Mutations in a minibinder designed against a bacterial 3-hydroxyacyl-ACP dehydratase

The target is a bacterial 3-hydroxyacyl-ACP dehydratase.

Target sequence: MKFPVPAERLIPHRLPMRLIETLESCDGETGVVRVRSDFGNPFIEGDGTLAAPALLELLAQSYAAVQGYADCCAGEPMRRGYLVGARRVEFFHAAKAKDSLKVEVHAVGSFQGFVVVEGKVLRDGVLLAKGSFKLWIVPNESLRG

Starting binder sequence: VNWKEIAKSLSPEQAAQLLIIYQIDKALKKEKEKNGSPVVVLDFDQEDEILTEIKNVDPKVFKDYN

Every structure and binding outcome described here is a computational prediction, not an experimental measurement.

Candidate 1 changes Phe44 to Trp in the binder's strand, where Phe lies against target Val84, Gly85 and Ala86 and shares a backbone hydrogen bond with Ala86. The mutation is predicted to strengthen binding, and this candidate becomes the parent sequence. Trp keeps the hydrogen bond and reaches target Leu83, while binder Leu42 gains target Ala86 and Phe91. The larger ring probably covers this hydrophobic surface better, outweighing a lost salt bridge from binder Asp45 to target Lys134.

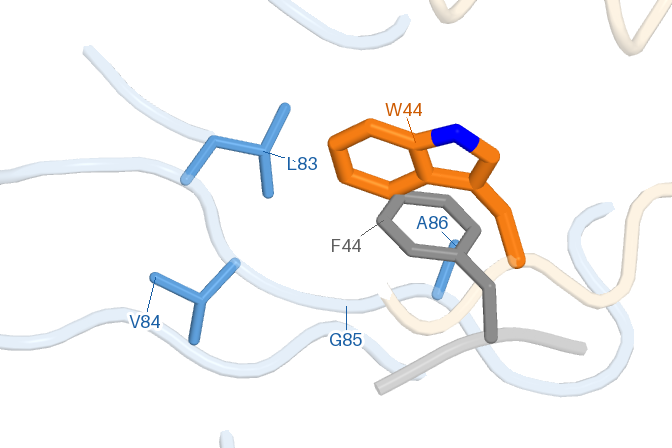
Phe44 to Trp beside target Leu83, Val84, Gly85 and Ala86, with the old side chain gray, the new one orange and target residues blue. Dashes in these pictures mark polar contacts in a single prediction; the text counts only contacts that most of the models share.

Candidate 2 combines Ser9 to Gly, at a loop residue grazing target Pro16, with Ile24 to Val, at a second-helix residue touching target Pro53, Leu56 and Leu83. The pair is predicted to be beneficial and is carried forward. Gly9 makes no lasting contact, and Val24 keeps Pro53 and Leu56 but gives up Leu83. These contacts do not explain the gain.

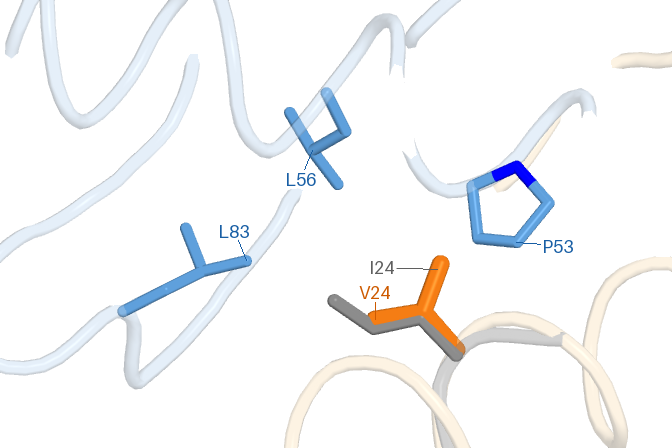
Ile24 to Val with target Pro53, Leu56 and Leu83.

Candidate 3 carries Leu28 to Ile, Asp45 to Glu and Ile50 to Val. In the parent sequence, Leu28 meets target Ala52, Pro53 and Phe91, Asp45 skims target Val84 and Gly85, and Ile50 rests on target Tyr82 and Val84. By the model, this candidate is more likely to bind, and all three mutations are kept. Ile28 holds the same partners, Val50 loses its own, and the longer Glu45 forms a salt bridge with target Lys134, replacing one from binder Glu47. No single mutation can be credited.

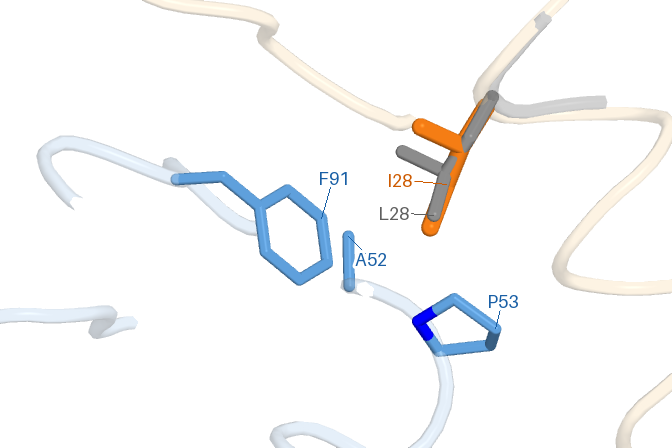
Leu28 to Ile with target Ala52, Pro53 and Phe91.

Candidate 4 introduces Val1 to Met, Glu13 to Asp and Gln46 to Leu. Val1 hydrogen-bonds through the backbone to target Glu45, Glu13 forms a salt bridge with target Arg80, and Gln46 touches target Val84 and pairs with its backbone. Binding is predicted to strengthen, giving a new parent sequence. Met1 shifts to target Phe43 and Ala51, while Asp13 and Leu46 preserve their predecessors' interactions. Added nonpolar contact at position 1 or 46 may be responsible.

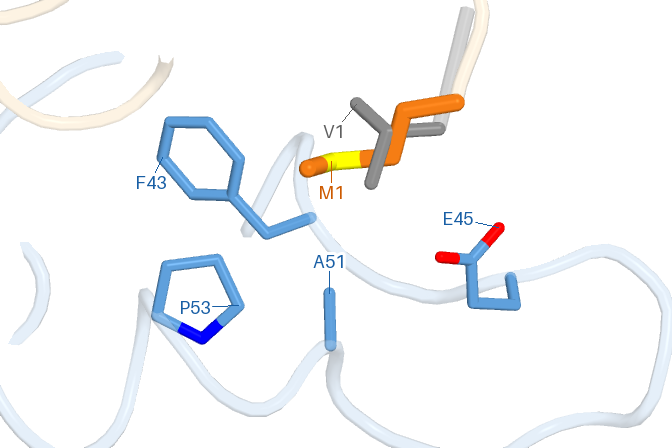
Val1 to Met with target Phe43, Glu45, Ala51 and Pro53.

Candidate 5 has Val24 to Met, Trp44 to Leu and Leu46 to Trp. Val24 touches target Pro53 and Leu56, Trp44 covers target Leu83 through Ala86, and Leu46 sits against target Val84. The set is predicted to be strongly deleterious and is dropped. Met24 adds Leu83 and Trp46 stays on Val84, but Leu44 retains only the backbone bond to Ala86. Removing the large ring is a plausible cause, though it is not tested alone here.

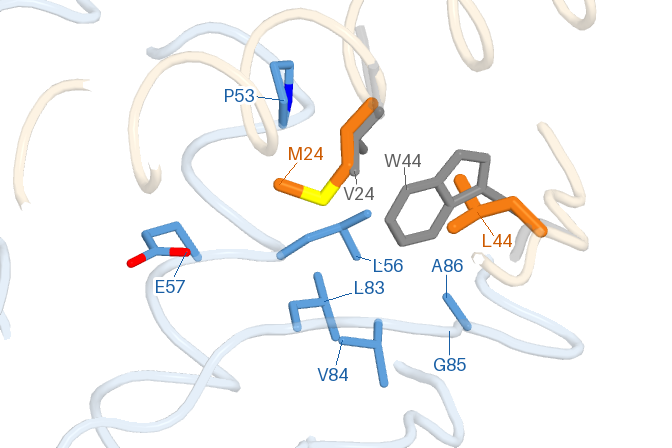
Trp44 to Leu and Val24 to Met with target Pro53, Leu56, Glu57 and Leu83 through Ala86.

Candidate 6 makes two mutations in the second helix, Ala16 to Met and Gln17 to Met. Ala16 brushes target Tyr82, and Gln17 hydrogen-bonds to target His13. Together they are predicted to weaken binding, so the parent sequence stands. The new methionines lie against Tyr82 and His13, respectively, but the hydrogen bond is gone, suggesting that position 17 may be better served by a polar side chain.

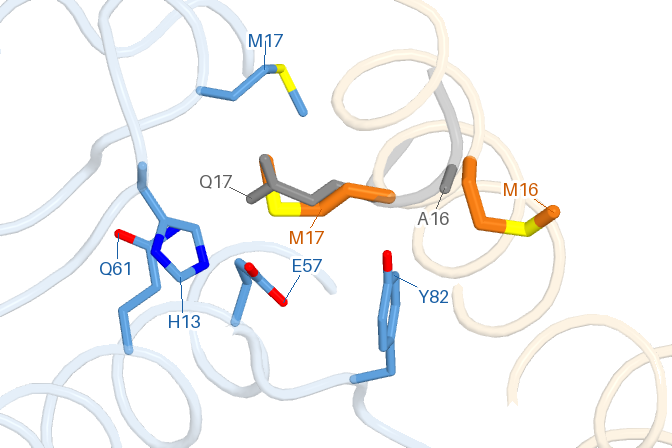
Gln17 to Met and Ala16 to Met with target His13, Met17, Glu57, Gln61 and Tyr82.

Candidate 7 changes only Leu10 to Phe, in the loop that rests on target Pro16 and Met17. The model makes it much less likely to bind, and it is set aside. Phe10 keeps only Pro16, binder Met1 and Ile6 both lose target Phe43, and Ile6 also leaves target Pro42. The rigid ring seems to fit poorly and dislodge the binder's N-terminal segment.

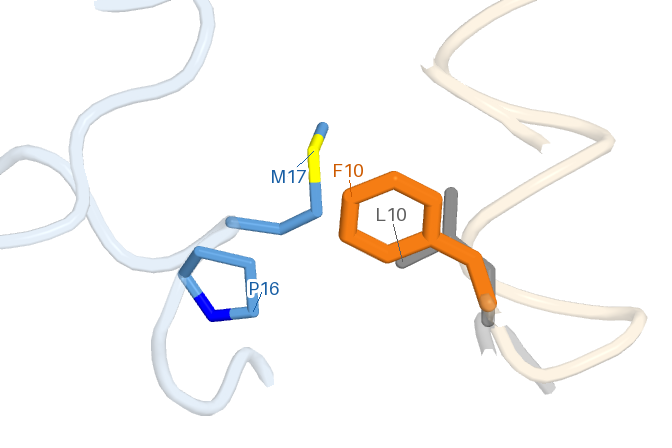
Leu10 to Phe with target Pro16 and Met17.

Candidate 8 combines Ile21 to Phe, Trp44 to Phe and Leu51 to Thr. Ile21 contacts target Phe43, Pro53 and Glu57, Trp44 spans target Leu83 through Ala86, and Leu51, in the third helix, touches target Trp136. Predicted binding weakens sharply, and none of the mutations is retained. The binder cannot be placed reliably, so its new contacts are unknown. Reversing the mutation of candidate 1 may contribute.

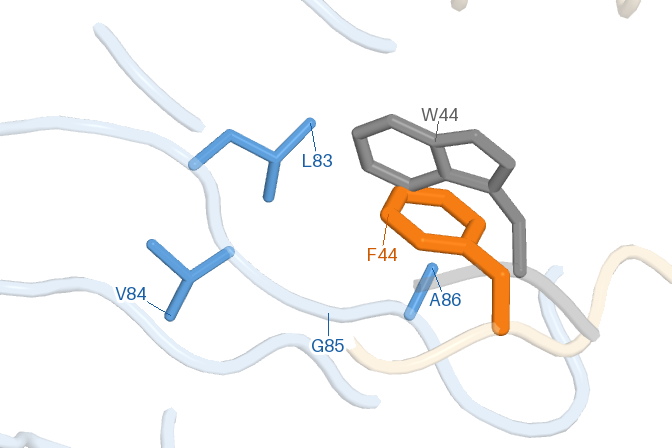
Trp44 to Phe with target Leu83, Val84, Gly85 and Ala86.

Candidate 9 carries Ile21 to Tyr, Val40 to Trp and Leu51 to Val. Ile21 sits among target Phe43, Pro53 and Glu57, Val40 touches target Phe91 and pairs with its backbone, and Leu51 meets target Trp136. The combination is predicted to be highly deleterious and is discarded. Each new residue adds interactions, including a Tyr21 hydrogen bond to Glu57, yet binder Leu10, Asp13 and Gln14 lose theirs with target Pro16, Arg80 and Arg14, respectively. The added bulk may push the second helix out of position.

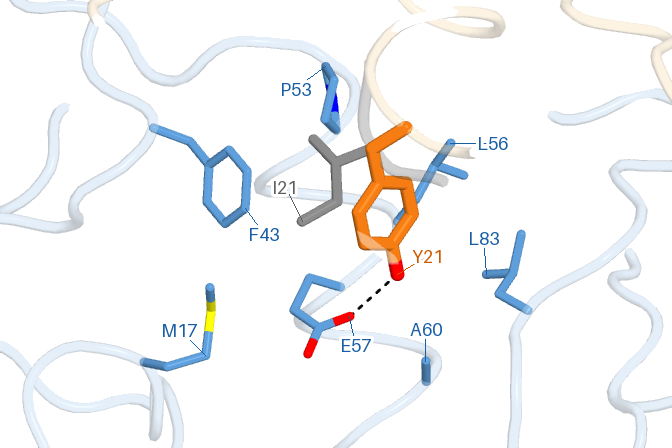
Ile21 to Tyr with target Met17, Phe43, Pro53, Leu56, Glu57, Ala60 and Leu83.

Candidate 10 pairs Leu18 to Ile with Ile21 to Met. Both original residues touch target Phe43, with Leu18 also on target Met17 and Ile21 on target Pro53 and Glu57. This candidate is less likely to bind, by the model, and is not kept. Local contacts survive and Met21 adds target Ala54, but binder Leu51 and Ile54 lose target Trp136 and Tyr82. A changed shape here may tilt the third helix away.

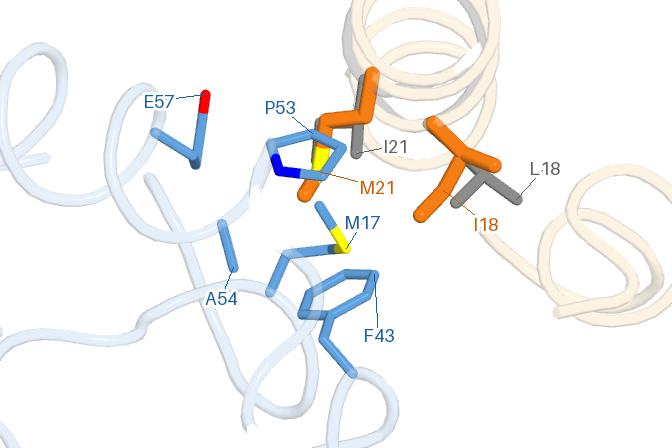
Ile21 to Met and Leu18 to Ile with target Met17, Phe43, Pro53, Ala54 and Glu57.

Candidate 11 changes Ile28 to Gln and Glu45 to Ile. Ile28 lies against target Ala52, Pro53 and Phe91, and binder Glu45 pairs with target Lys134. Weaker binding is predicted, leaving the parent sequence in place. Gln28 loses Pro53, and Ile45, unable to form a salt bridge, only grazes target Val84 and Gly85. A polar amide probably suits the nonpolar patch at position 28 poorly, although either mutation could contribute.

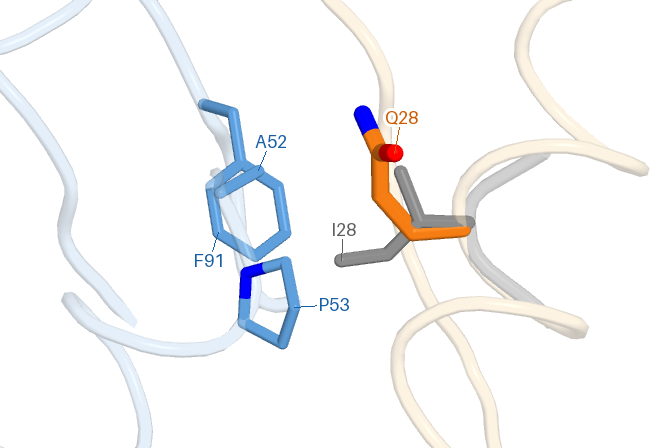
Ile28 to Gln with target Ala52, Pro53 and Phe91.

Candidate 12 introduces Val41 to Thr, at a strand position touching target Arg88 and Glu90, and Val61 to Asp, at a fourth-helix position with no persistent target contact. The pair is predicted to be beneficial and gives the new parent sequence. Thr41 keeps the same neighbors and Asp61 gains none, so the contacts offer no explanation. Polar side chains may simply suit these surroundings better.

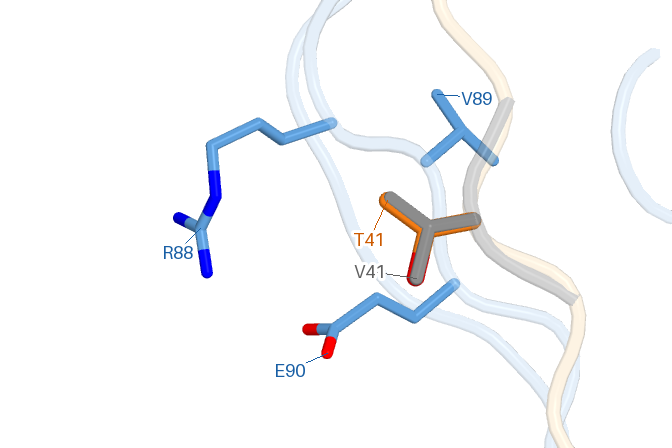
Val41 to Thr with target Arg88, Val89 and Glu90.

Candidate 13 has Asp43 to Trp and Glu45 to Tyr, both in the strand. Asp43 hydrogen-bonds to the backbone of target Arg88, and binder Glu45 forms the salt bridge to target Lys134. The mutations are predicted to weaken binding and are dropped. Trp43 lies against target Arg87 and Arg88 without the hydrogen bond, and Tyr45 only skims target Val84 and Gly85. Removing both acids beside this basic surface may be the cost.

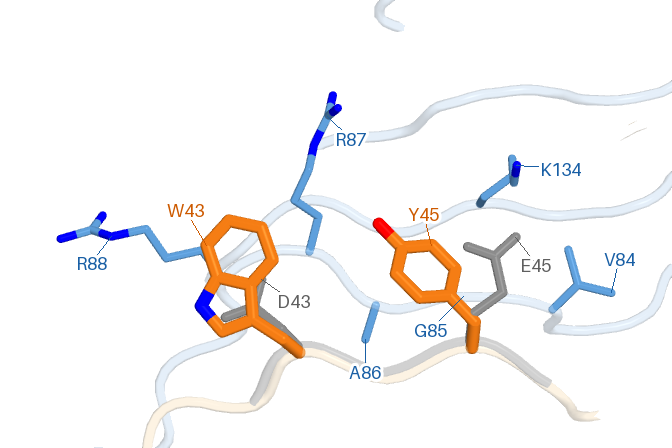
Asp43 to Trp and Glu45 to Tyr with target Val84 through Arg88 and Lys134.

Candidate 14 combines Ile6 to Glu with Ile20 to Glu. Ile6, in the first helix, rests on target Pro42 and Phe43, and Ile20 on target Tyr82 and Leu83. By the model, binding becomes far less likely, and neither mutation is kept. Glu6 loses Phe43, while Glu20 loses Tyr82 and, despite a hydrogen bond to the Leu83 backbone, approaches target Glu57. Lost hydrophobic contact and charge repulsion probably both contribute.

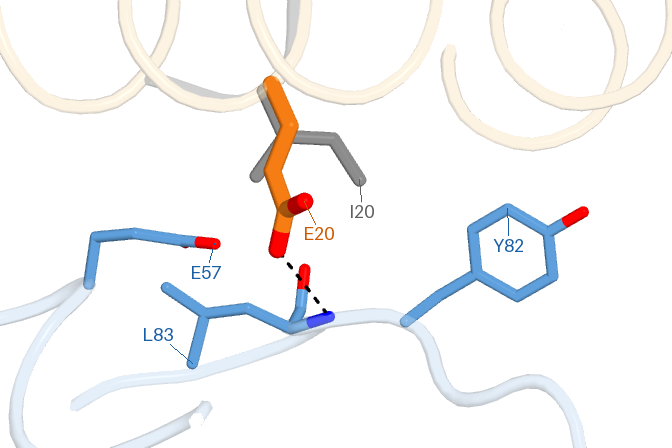
Ile20 to Glu with target Glu57, Tyr82 and Leu83.

Candidate 15 carries Ile6 to Trp and Glu45 to Gln, replacing the binder residues that meet target Pro42 and Phe43 and target Lys134, respectively. It is predicted to be strongly deleterious and is set aside. Trp6 spreads over target Pro16, Met17, Asn41 and Pro42 but misses Phe43, binder Gln14 loses its hydrogen bond to target Leu15, and Gln45 makes no salt bridge. The ring may be too large for the site Ile6 fills.

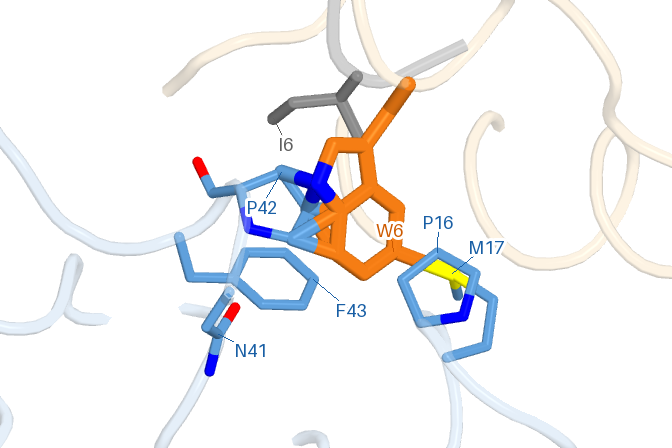
Ile6 to Trp with target Pro16, Met17, Asn41, Pro42 and Phe43.

Candidate 16 changes Ile6 to Thr alone, again at the contact with target Pro42 and Phe43. The mutation is predicted to weaken binding, and the parent sequence is unchanged. Thr6 keeps only Pro42. Since Glu and Trp at this position also miss Phe43, a nonpolar contact with that ring appears to matter.

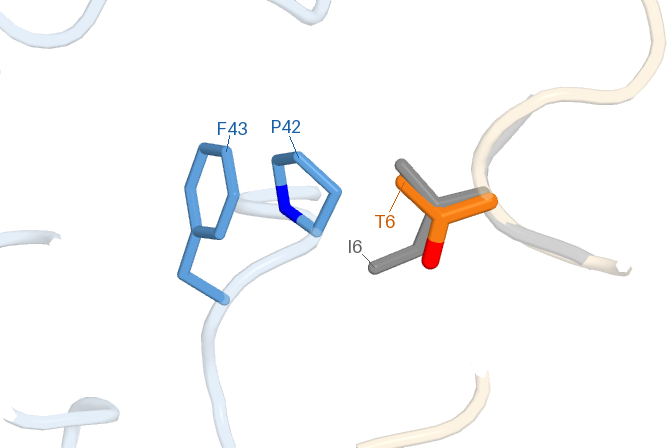
Ile6 to Thr with target Pro42 and Phe43.

Candidate 17 pairs Leu10 to Met with Leu42 to Ala. Leu10 touches target Pro16 and Met17, while Leu42 contacts target Ala86 and Phe91 and forms backbone hydrogen bonds with target Arg88 and Val89. Predicted binding is much weaker, so both mutations are discarded. Met10 loses Pro16, Ala42 only brushes Ala86, and binder Val40 loses its backbone bond to Phe91. Leu42 may anchor the strand pairing, though its effect is not isolated.

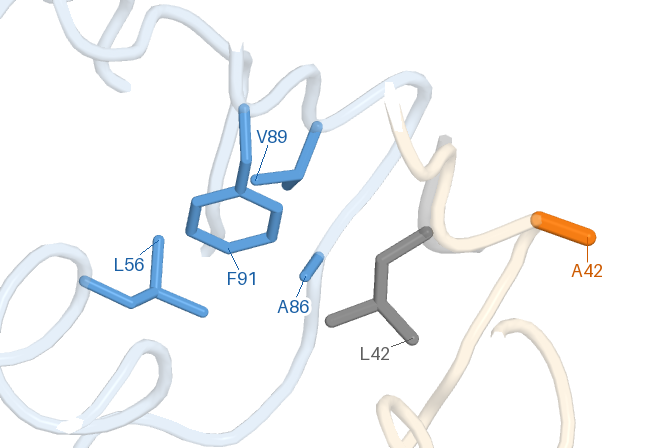
Leu42 to Ala with target Leu56, Ala86, Val89 and Phe91.

Candidate 18 has Ile28 to Leu, at the contact with target Ala52, Pro53 and Phe91, and Glu45 to Ser, at the salt bridge with target Lys134. The pair is predicted to be neutral and is not adopted. Leu28 keeps the same partners, while Ser45 merely grazes target Val84 and Gly85. The salt bridge therefore seems dispensable, which points toward the accompanying mutations, or the particular replacements at position 45, in candidates 11, 13 and 15.

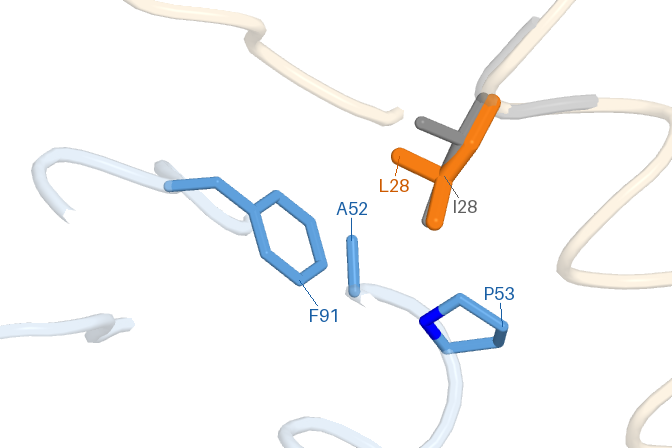
Ile28 to Leu with target Ala52, Pro53 and Phe91.

Candidate 19 changes Leu10 to Tyr, where Leu contacts target Pro16 and Met17. The model finds it far less likely to bind, and it is dropped. Tyr10 hardly reaches Pro16, and binder Met1 and Ile6 again lose target Phe43. The resemblance to candidate 7 suggests that this site cannot accommodate an aromatic ring.

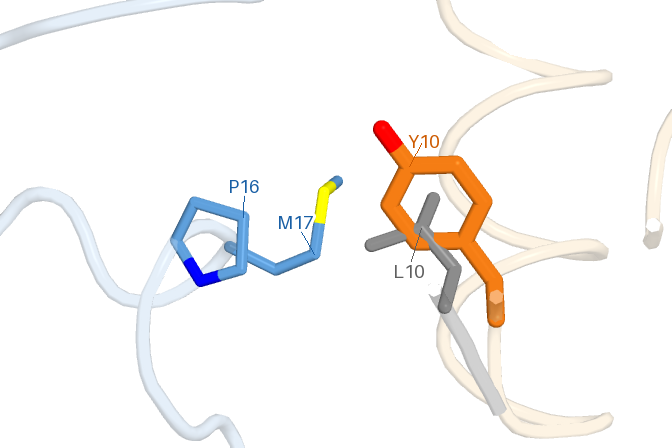
Leu10 to Tyr with target Pro16 and Met17.

The best design overall is candidate 12, which accumulates the mutations of candidates 1 to 4 along with its own. It has a confidently modelled interface and is predicted to bind much more strongly than the starting binder.

Final binder sequence: MNWKEIAKGLSPDQAAQLLIIYQVDKAIKKEKEKNGSPVVTLDWELEDEVLTEIKNVDPKDFKDYN

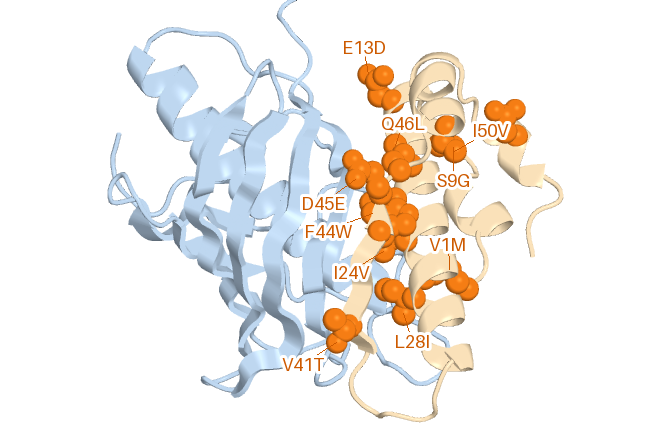
The final complex, with the target pale blue, the binder pale orange and side chains that differ from the start as orange spheres.

Against this target, the predictions favor a binder strand that pairs with the backbone between target Val84 and Phe91, with Trp44 covering target Leu83 through Ala86 and Leu42 against target Ala86 and Phe91. They also favor medium-sized aliphatic residues at binder positions 6 and 10, with Ile on target Pro42 and Phe43 and Leu on target Pro16 and Met17. Single mutations support the choices at positions 6, 10 and 44, whereas the other preferences are inferred from combinations.

Along the second helix, the favored pattern is aliphatic at binder positions 18, 20, 21, 24 and 28, facing target Phe43, Pro53, Leu56, Leu83 and Phe91, with Ile or Leu acceptable at 28. Polar support comes from binder Asp13 at target Arg80, Gln14 and Gln17 along the target's loop from Arg14 to Met17, and Asp43 at target Arg88, while the salt bridge to target Lys134 appears optional. The predictions disfavor aromatic rings at binder position 10 and probably at 6 and 21, polar residues at 6, smaller side chains at 42 or 44, and an acid at 20 near target Glu57.